The target is a 4Fe-4S ferredoxin from Actinomycetes: MSRPRSTPSECTSKSPAGTAIPLIDRNRCEGKEDCMVVCPYDVFEIRRLTEEEREGMSLLGTLKSWAHGYRQAVVVRPADCHACGLCVKACPENAIKLQRSDRPAEAG

The starting antibody Fv, numbered sequentially along each chain, is: VH: QVQLQQSGTELKKPGASVKISCKATGYTFTDYYMEWIKQRPGHGLEWIGEINPGNGNINYNENFKGKATFTANTSSNTVYMQLSSLTSEDSAVYYCARDLFFTEIAYWGQGTLVTVSA VL: DIVMTQSQKFMSTSVGDRVSVTCKASQNVNNLLAWYQEKPGQSPKTLIYSTDDRHSGVPDRFTGSASGTDFTLTITNVQSEDLAEYFCQQALDLPATFGGGTKLEIK

Here is the predicted structure of the unmutated complex.
């Protein structure tokens, strides 16, 4: 079930570090560790969301997350992301997209 | 709803320049990149480049550096693309398009036909 | 640059059929792939992003899938309004690059 950690060579995007960052859909994420395991640059951490981080979640997303102890992936080193998409491919919930690093966090 | 309204058809002579406008409504103009895409019959779709009107960041496809220049006016929610030194190879439909995530496109303008002939 | 290849330039089908449009990437693009529909006389419209997510308002008879670097847009219960050209696009690297397109004819 666990995946081996990827190496930097498997992160084949030509984008410089910091061009894009992962965006995590709080209503889809179930706190599975797939993104953390595959990222060779330690961009993610799995932890319990704070109350502020839970604000704005849908009713269904809140119930789903509550069932998993509010543990979700959090982007902790966005500047180290090389925009390679390994986390996008690996997420079983399709909760991760690559976002512009210069986009406001709440852009719709 | 998001709408991207482009300027009208252009008929130009070789060597001239053209400036195409793309007016955006229905979203926060400065939050998203605007993509520019060229379509010629038989050549499919080509990405020209993109501009972030919020911070002025611009990325050009290497094949269009020196040909295309992007600007934006945040007061009018309008992006512009200027094409210089026009040749018959520049005859195409040009689209502005708002991104979704990175370069994936959410919304397309209606297109602007540029025809270059002597 | 990443090359996107749509080997079928033309396809024919009938109303009610199932059809699959294919697209191959020259390297791994890690699910960063979109599908666009261009109907005659209209600008392109976004169908699918991130390999299999439907854009707002797109009918569920359009589905996306992938196997390695091979990507498929599947249209079930084909309708006459599905007469269009279909393009894939990779979103891993700049420049963004498109497949050459597949024209779908409806008999």
């Amino acid at each position: 079930m666990s995946r081996p950690r990827s190496t930097p060579s498997e992160c084949t995007s030509k984008s410089p570090a910091g061009t894009a960052i992962p965006l995590i859909d709080r209503n889809r994420c179930e706190g599975k560790e797939d993104c953390m395991v595959v990222c060779p640059y330690d961009v993610f951490e799995i932890r319990r969301l704070t109350e502020e981080e839970r604000e704005g979640m849908s009713l269904l997303g809140t119930l789903k997350s509550w069932a998993h102890g509010y543990r979700q992936a959090v982007v902790v080193r966005p500047a180290d992301c090389h925009a390679c998409g390994l986390c996008v491919k690996a997420c079983p919930e399709n909760a991760i997209k690559l976002q512009r690093s210069d986009r406001p966090a709440e852009a719709g | 709803q998001v709408q991207l309204q482009q300027s009208g058809t252009e008929l130009k002579k070789p060597g001239a320049s053209v400036k195409i406008s793309c007016k955006a409504t229905g979203y926060t103009f400065t939050d998203y990149y605007m993509e520019w895409i060229k379509q010629r019959p038989g050549h499919g779709l080509e990405w020209i480049g993109e501009i972030n009107p919020g911070n002025g960041n611009i990325n050009y496809n290497e094949n269009f550096k020196g040909k295309a220049t992007f600007t934006a006016n945040t007061s009018s929610n309008t992006v512009y693309m200027q094409l210089s030194s026009l040749t018959s190879e520049d005859s195409a439909v040009y689209y502005c398009a708002r991104d979704l995530f990175f370069t994936e496109i959410a919304y397309w303008g209606q297109g602007t036909l540029v025809t270059v002939s002597a | 640059d990443i090359v996107m290849t749509q080997s079928q330039k033309f396809m024919s089908t009938s109303v009610g059929d199932r059809v699959s449009v294919t697209c191959k990437a020259s390297q791994n693009v890690n699910n960063l792939l979109a599908w666009y529909q261009e109907k005659p006389g209209q600008s392109p419209k976004t169908l699918i992003y991130s390999t299999d997510d439907r854009h707002s308002g797109v009918p569920d008879r359009f589905t996306g899938s992938a196997s390695g670097t091979d990507f498929t847009l599947t249209i079930t219960n084909v309708q006459s309004e599905d007469l269009a050209e279909y393009f894939c696009q990779q979103a891993l690297d700049l420049p963004a690059t498109f497949g050459g397109g597949t024209k779908l004819e409806i008999k």

Every structure and every change in binding described here is computed, and none has been checked by experiment.

We begin with VH Y32W, in CDR-H1, which is predicted to be very damaging. The tyrosine rests against target R103 and G108 and hydrogen-bonds to the G108 backbone. With tryptophan, the complex cannot be modelled reliably, so we have no new contacts to explain the loss. The starting design remains our reference, the best design so far.

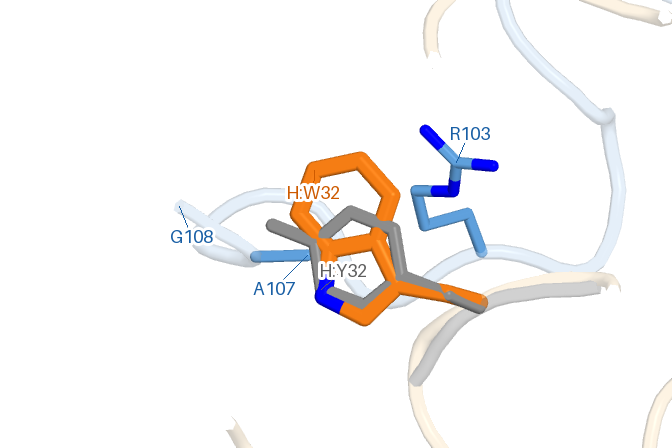
VH Y32W is laid onto the reference pose near target R103, A107 and G108, with the old side chain gray, the new one orange and the target blue. The close-ups each come from a single predicted structure, whose polar contacts are dashed; some don't hold up in repeat predictions, and the text doesn't count them.

Round two combines VH F101L and F102L in CDR-H3 with VL N31Y in CDR-L1, and the set is predicted to be tolerated, without gain. VH L101 stays on target K97 and adds a backbone hydrogen bond with R100, while VH L102 trades target T19 for L98 and Q99. VL Y31 meets target K89, as the asparagine did. Some VL packing disappears elsewhere, perhaps offsetting the additions. We keep the reference.

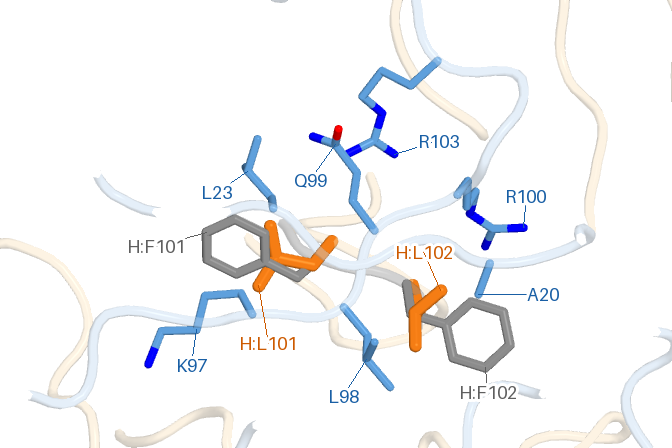
VH F101L and F102L are shown with target residues including K97, L98, Q99 and R100.

Next, VH L100Y in CDR-H3 is predicted to weaken binding greatly. The leucine bonds to target R103 through its backbone, which tyrosine could in principle also do. The ring may disturb the loop's shape, but without a trustworthy structure that is a guess. The leucine stays.

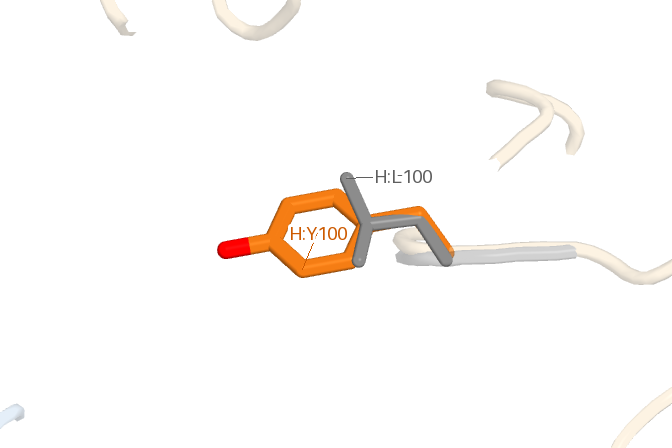
VH L100Y is laid onto the reference pose, with no target residue close enough to draw.

Round four pairs VH Y32W with VL N31Y, and predicted binding is essentially unchanged. The tryptophan lies against target R103 and A107 and preserves the bond to the G108 backbone. VH T28 now reaches target G108 too, and VL Y31 sits on target K89. So tryptophan can fit here, although the contacts don't tell us why a mutation on the other chain rescues it. The reference stands.

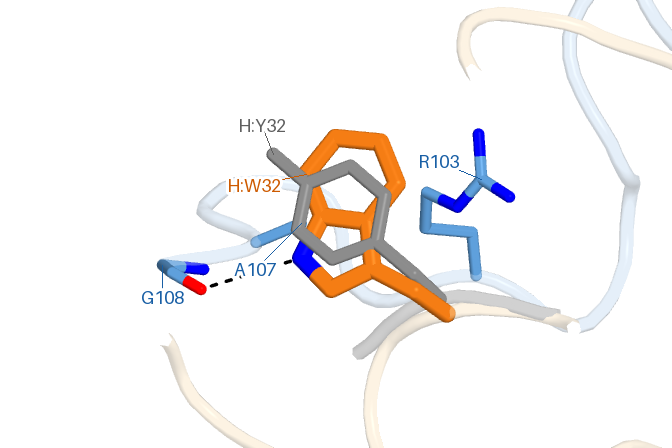
VH Y32W appears beside target R103, A107 and G108.

With VH D99Y, in CDR-H3, the antibody is expected to be a much weaker binder. The aspartate forms salt bridges with target R100 and R103. No dependable pose emerges for the mutant, but replacing a negative charge between arginines with a bulky neutral ring is a likely cause. We keep the aspartate.

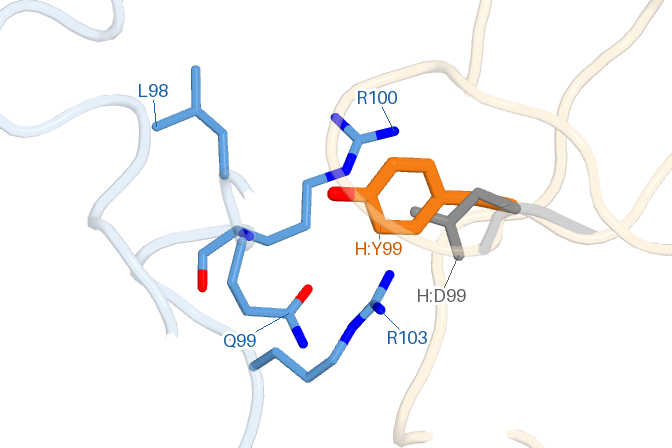
VH D99Y is laid onto the reference pose among target L98, Q99, R100 and R103.

Round six takes VH Y32W and VL N31Y together with VL D52L in CDR-L2, and this is predicted to strengthen binding. VH W32 still contacts target R103, and VL Y31 target K89. Where the VL aspartate only grazed target N94, leucine settles against it. Elsewhere, the VL N28 backbone bonds to target T12, and VL L32 reaches target G85. Only VL D52L separates this design from round four, so it makes the difference in this background, plausibly through closer packing. All three mutations enter the reference.

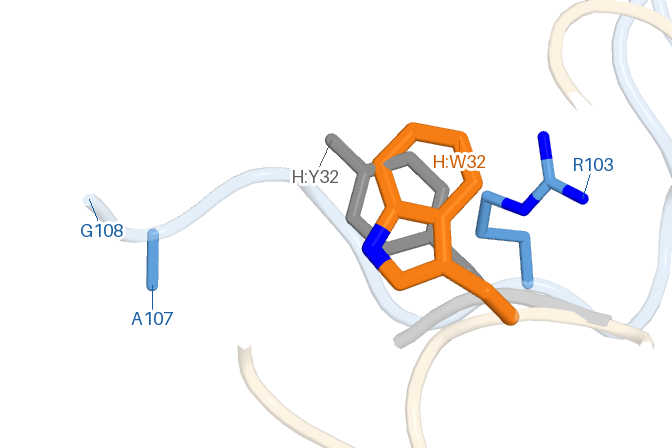
VH Y32W, one of this round's mutations, is drawn with target R103, A107 and G108.

Now comes VH F101L alone, which is predicted to weaken binding. In the current reference, the phenylalanine covers target K97 and L98. Leucine keeps K97, exchanges L98 for Q99, and makes backbone bonds to target R100 and R103. However, VL loses packing on target G85 and K89 and a bond to S13, which may outweigh those gains. We set it aside.

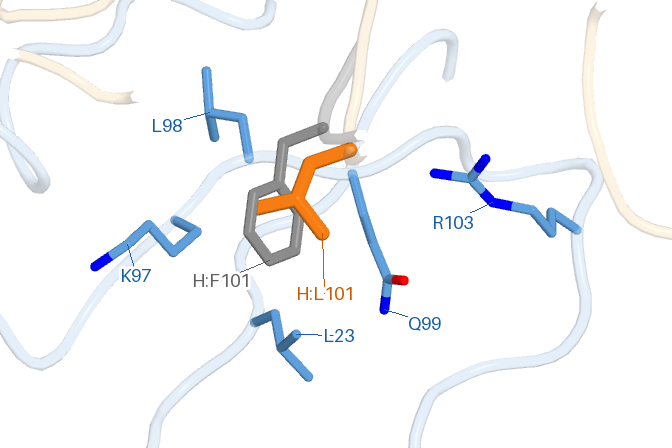
VH F101L is shown near target L23, K97, L98, Q99 and R103.

In round eight, VL L32H in CDR-L1 is predicted to be damaging. Leucine touches target G85 and L98; histidine stays on L98 and bonds to its backbone, but leaves G85. Some VL contacts with target T12 and S13 also go, despite new VH contacts with target Q99 and G108. This patch seems to suit a nonpolar side chain, and we retain leucine.

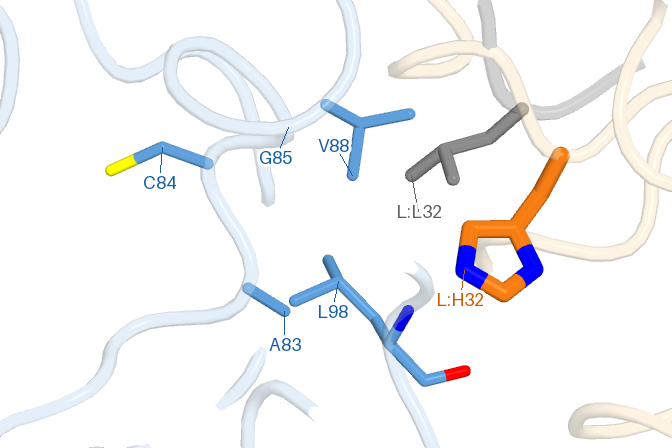
VL L32H is surrounded by target A83, C84, G85, V88 and L98.

Back in CDR-H3, VH F101A is expected to give a weaker binder. The ring's packing against target K97 and L98 is gone, and alanine only brushes L98, R100 and R103. A methyl group is probably too short to fill this space, so the reference is unchanged.

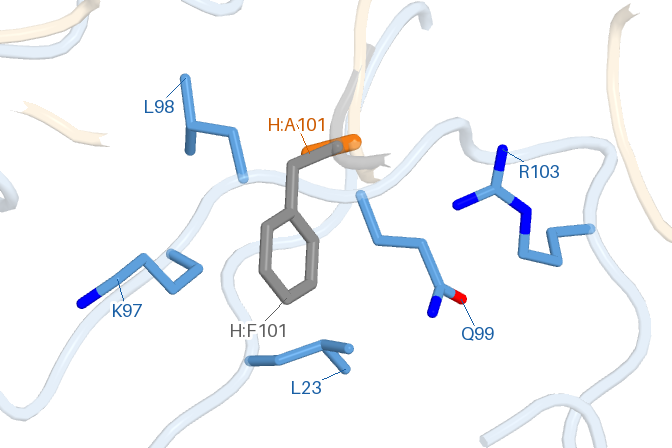
VH F101A appears with target L23, K97, L98, Q99 and R103.

Round ten joins VL Y31R in CDR-L1 to VL D93F in CDR-L3, a pair predicted to weaken binding. Arginine keeps target K89 and adds V88 and a bond to the C91 backbone. Phenylalanine hardly reaches target K14, whereas the aspartate hydrogen-bonded to S13 and the K14 backbone. Those lost bonds could be responsible, as could a positive charge beside target K89; we cannot separate the two. Neither mutation is kept.

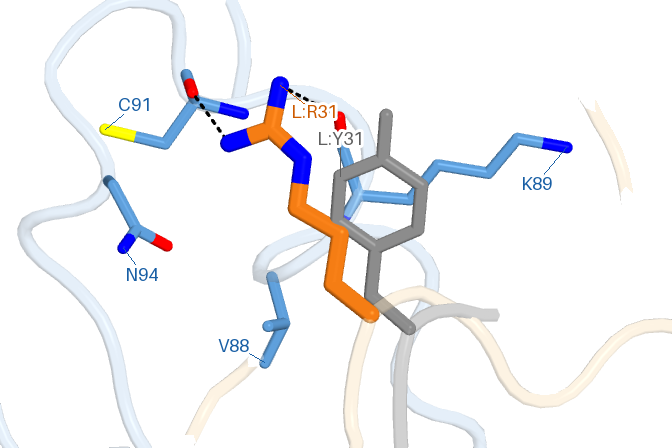
VL Y31R is drawn with target V88, K89, C91 and N94.

Turning to CDR-H1, VH Y33K is predicted to be severely damaging. The tyrosine lies against target R100 and D102 and hydrogen-bonds to D102. Lysine might seem a good partner for that aspartate, but it removes the ring and brings positive charge near target R100. That explanation is tentative, since the mutant's pose is uncertain. We discard it.

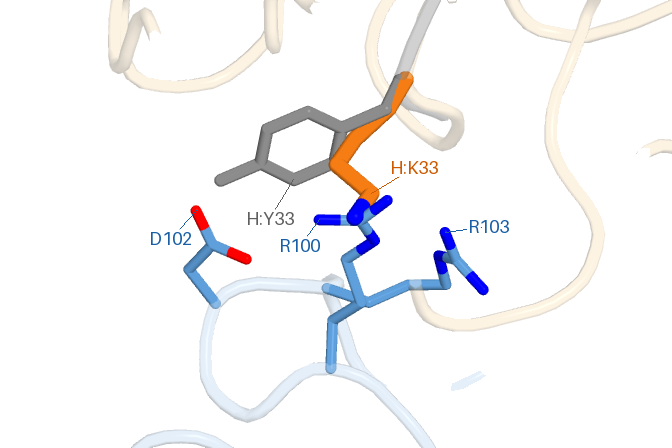
VH Y33K is laid onto the reference pose beside target R100, D102 and R103.

At the same position, VH Y33F is expected to make a far weaker binder. The ring still meets target R100, but both the packing and the hydrogen bond with D102 vanish, along with some VL contacts. Since only a hydroxyl has been removed, its bond to target D102 looks central. Tyrosine stays.

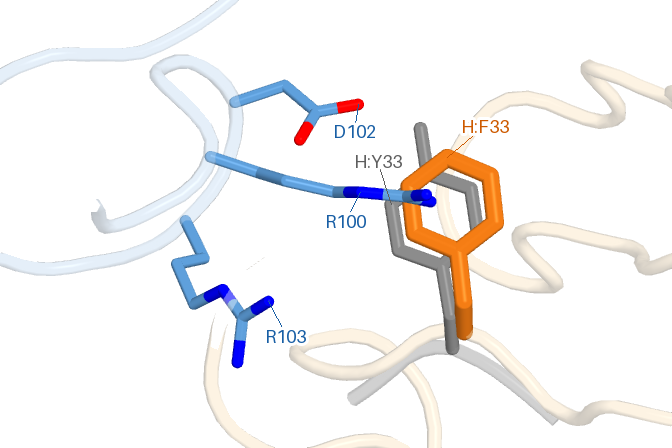
VH Y33F is shown with target R100, D102 and R103.

Round thirteen, VL Q27Y in CDR-L1, is predicted to be advantageous. Glutamine scarcely contacts target T12, while the longer tyrosine hydrogen-bonds to it. VH T28 also gains packing on target G108. VL N28 and D93 give up bonds to target T12 and S13 respectively, but the tyrosine's reach apparently more than compensates. This becomes the reference.

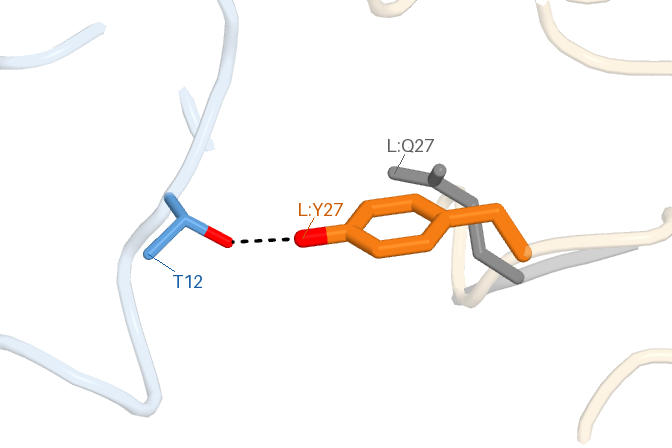
VL Q27Y is drawn next to target T12.

In round fourteen, VH F101L and F102V together are expected to yield a stronger binder. The phenylalanines packed against target K97, Q99 and R100. The smaller pair still covers those residues and adds backbone hydrogen bonds, from VH L101 to target R100 and R103, and from VH V102 to target R100. VL N30 also gains a bond to target K89. Less bulk may let CDR-H3 lie closer along the target's strand. Yet on earlier references, VH F101L was unfavorable alone and neutral alongside VH F102L and VL N31Y, so the benefit seems to depend on this pairing and its background. Both mutations are carried forward.

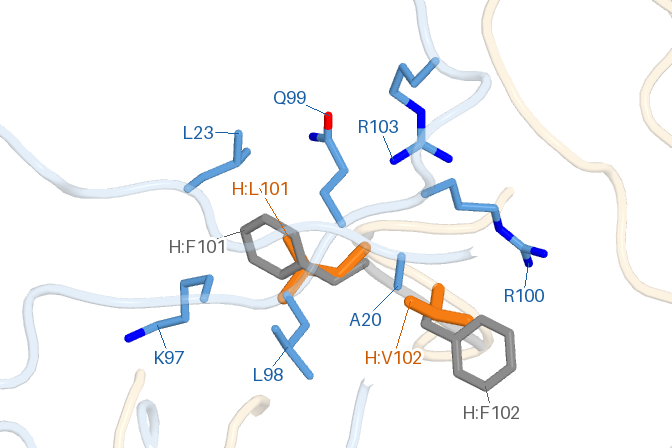
VH F101L and F102V appear with target residues including K97, Q99, R100 and R103.

Next we have VH D31E in CDR-H1 with VH L100F in CDR-H3, predicted to weaken binding. Both positions keep their backbone bonds to target R103, and glutamate still touches target P104 and A107. What changes is the hold on the target's terminal G108: hydrogen bonds from VH positions 28, 31 and 32 are lost, though VH W32 now packs there. The longer acid may displace the tail, but either mutation could contribute. We adopt neither.

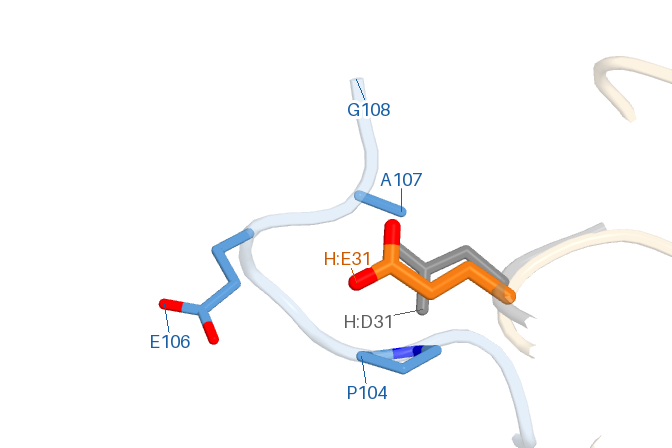
VH D31E is shown near target P104, E106, A107 and G108.

Round sixteen combines VL Y31D in CDR-L1 with VL L92F in CDR-L3, and is predicted to be highly damaging. Tyrosine covered target V88 and K89; aspartate touches only K89 and forms no salt bridge. Neighboring VL N30 loses its grip on that lysine too. Phenylalanine meets target S13 and C84 just as leucine did. The visible losses cluster around VL position 31, although neither mutation is isolated. The reference holds.

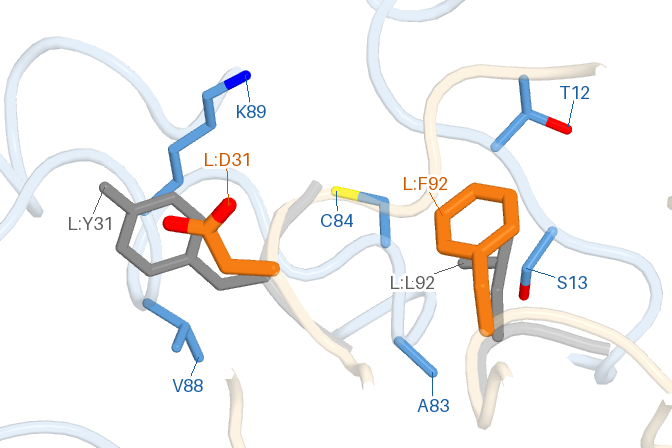
VL Y31D and L92F are drawn with target T12, S13, A83, C84, V88 and K89.

The best design overall is therefore the one from round fourteen, expected to be a much stronger binder than the start. It carries VH Y32W, F101L and F102V, with VL Q27Y, N31Y and D52L.

Its sequence is: VH: QVQLQQSGTELKKPGASVKISCKATGYTFTDWYMEWIKQRPGHGLEWIGEINPGNGNINYNENFKGKATFTANTSSNTVYMQLSSLTSEDSAVYYCARDLLVTEIAYWGQGTLVTVSA VL: DIVMTQSQKFMSTSVGDRVSVTCKASYNVNYLLAWYQEKPGQSPKTLIYSTLDRHSGVPDRFTGSASGTDFTLTITNVQSEDLAEYFCQQALDLPATFGGGTKLEIK

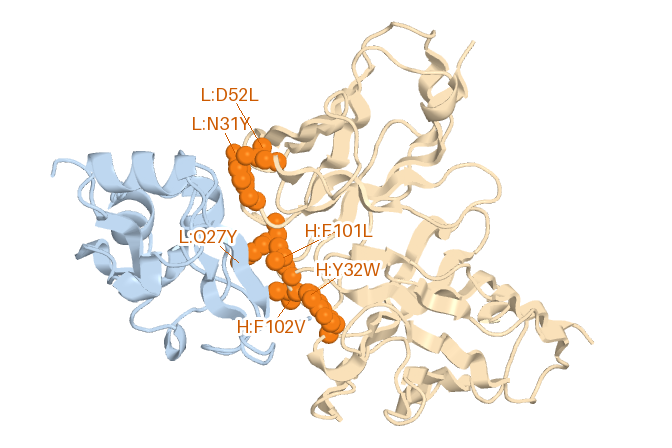
The whole final complex shows the target in pale blue and the binder in pale orange, with side chains that differ from the start as orange spheres.

So what does this target want? The predictions favor a polar core around target R100, D102 and R103. Acidic VH E35, E50 and D99 answer the arginines, while VH Y33, N52 and N55 hydrogen-bond to the aspartate. Beside that core, they favor leucine and valine as a pair at VH 101 and 102, packing along target K97, Q99 and R100 while bonding through the backbone. VH T28, D31 and W32 hold the target's tail, though the tryptophan is tolerated only in combination.

On VL, the predictions favor tyrosine at 27 to reach target T12, and N30, Y31 and a nonpolar L32 around target G85, V88, K89 and L98. VL D53 supplies a negative charge for target R28 and K97, and VL D93 a bond to the target's K14 backbone. Leucine at VL 52 helps when introduced, although its packing on target N94 is not evident in the final model.

They argue most strongly against losing the charge of VH D99 or the hydroxyl of VH Y33. Designs also fare worse with an aromatic ring at VH 100, alanine at VH 101 or histidine at VL 32, or when a charge at VL 31 accompanies phenylalanine at VL 92 or 93. And because the same mutation can fare differently alone and in company, each is best judged in the design that will carry it.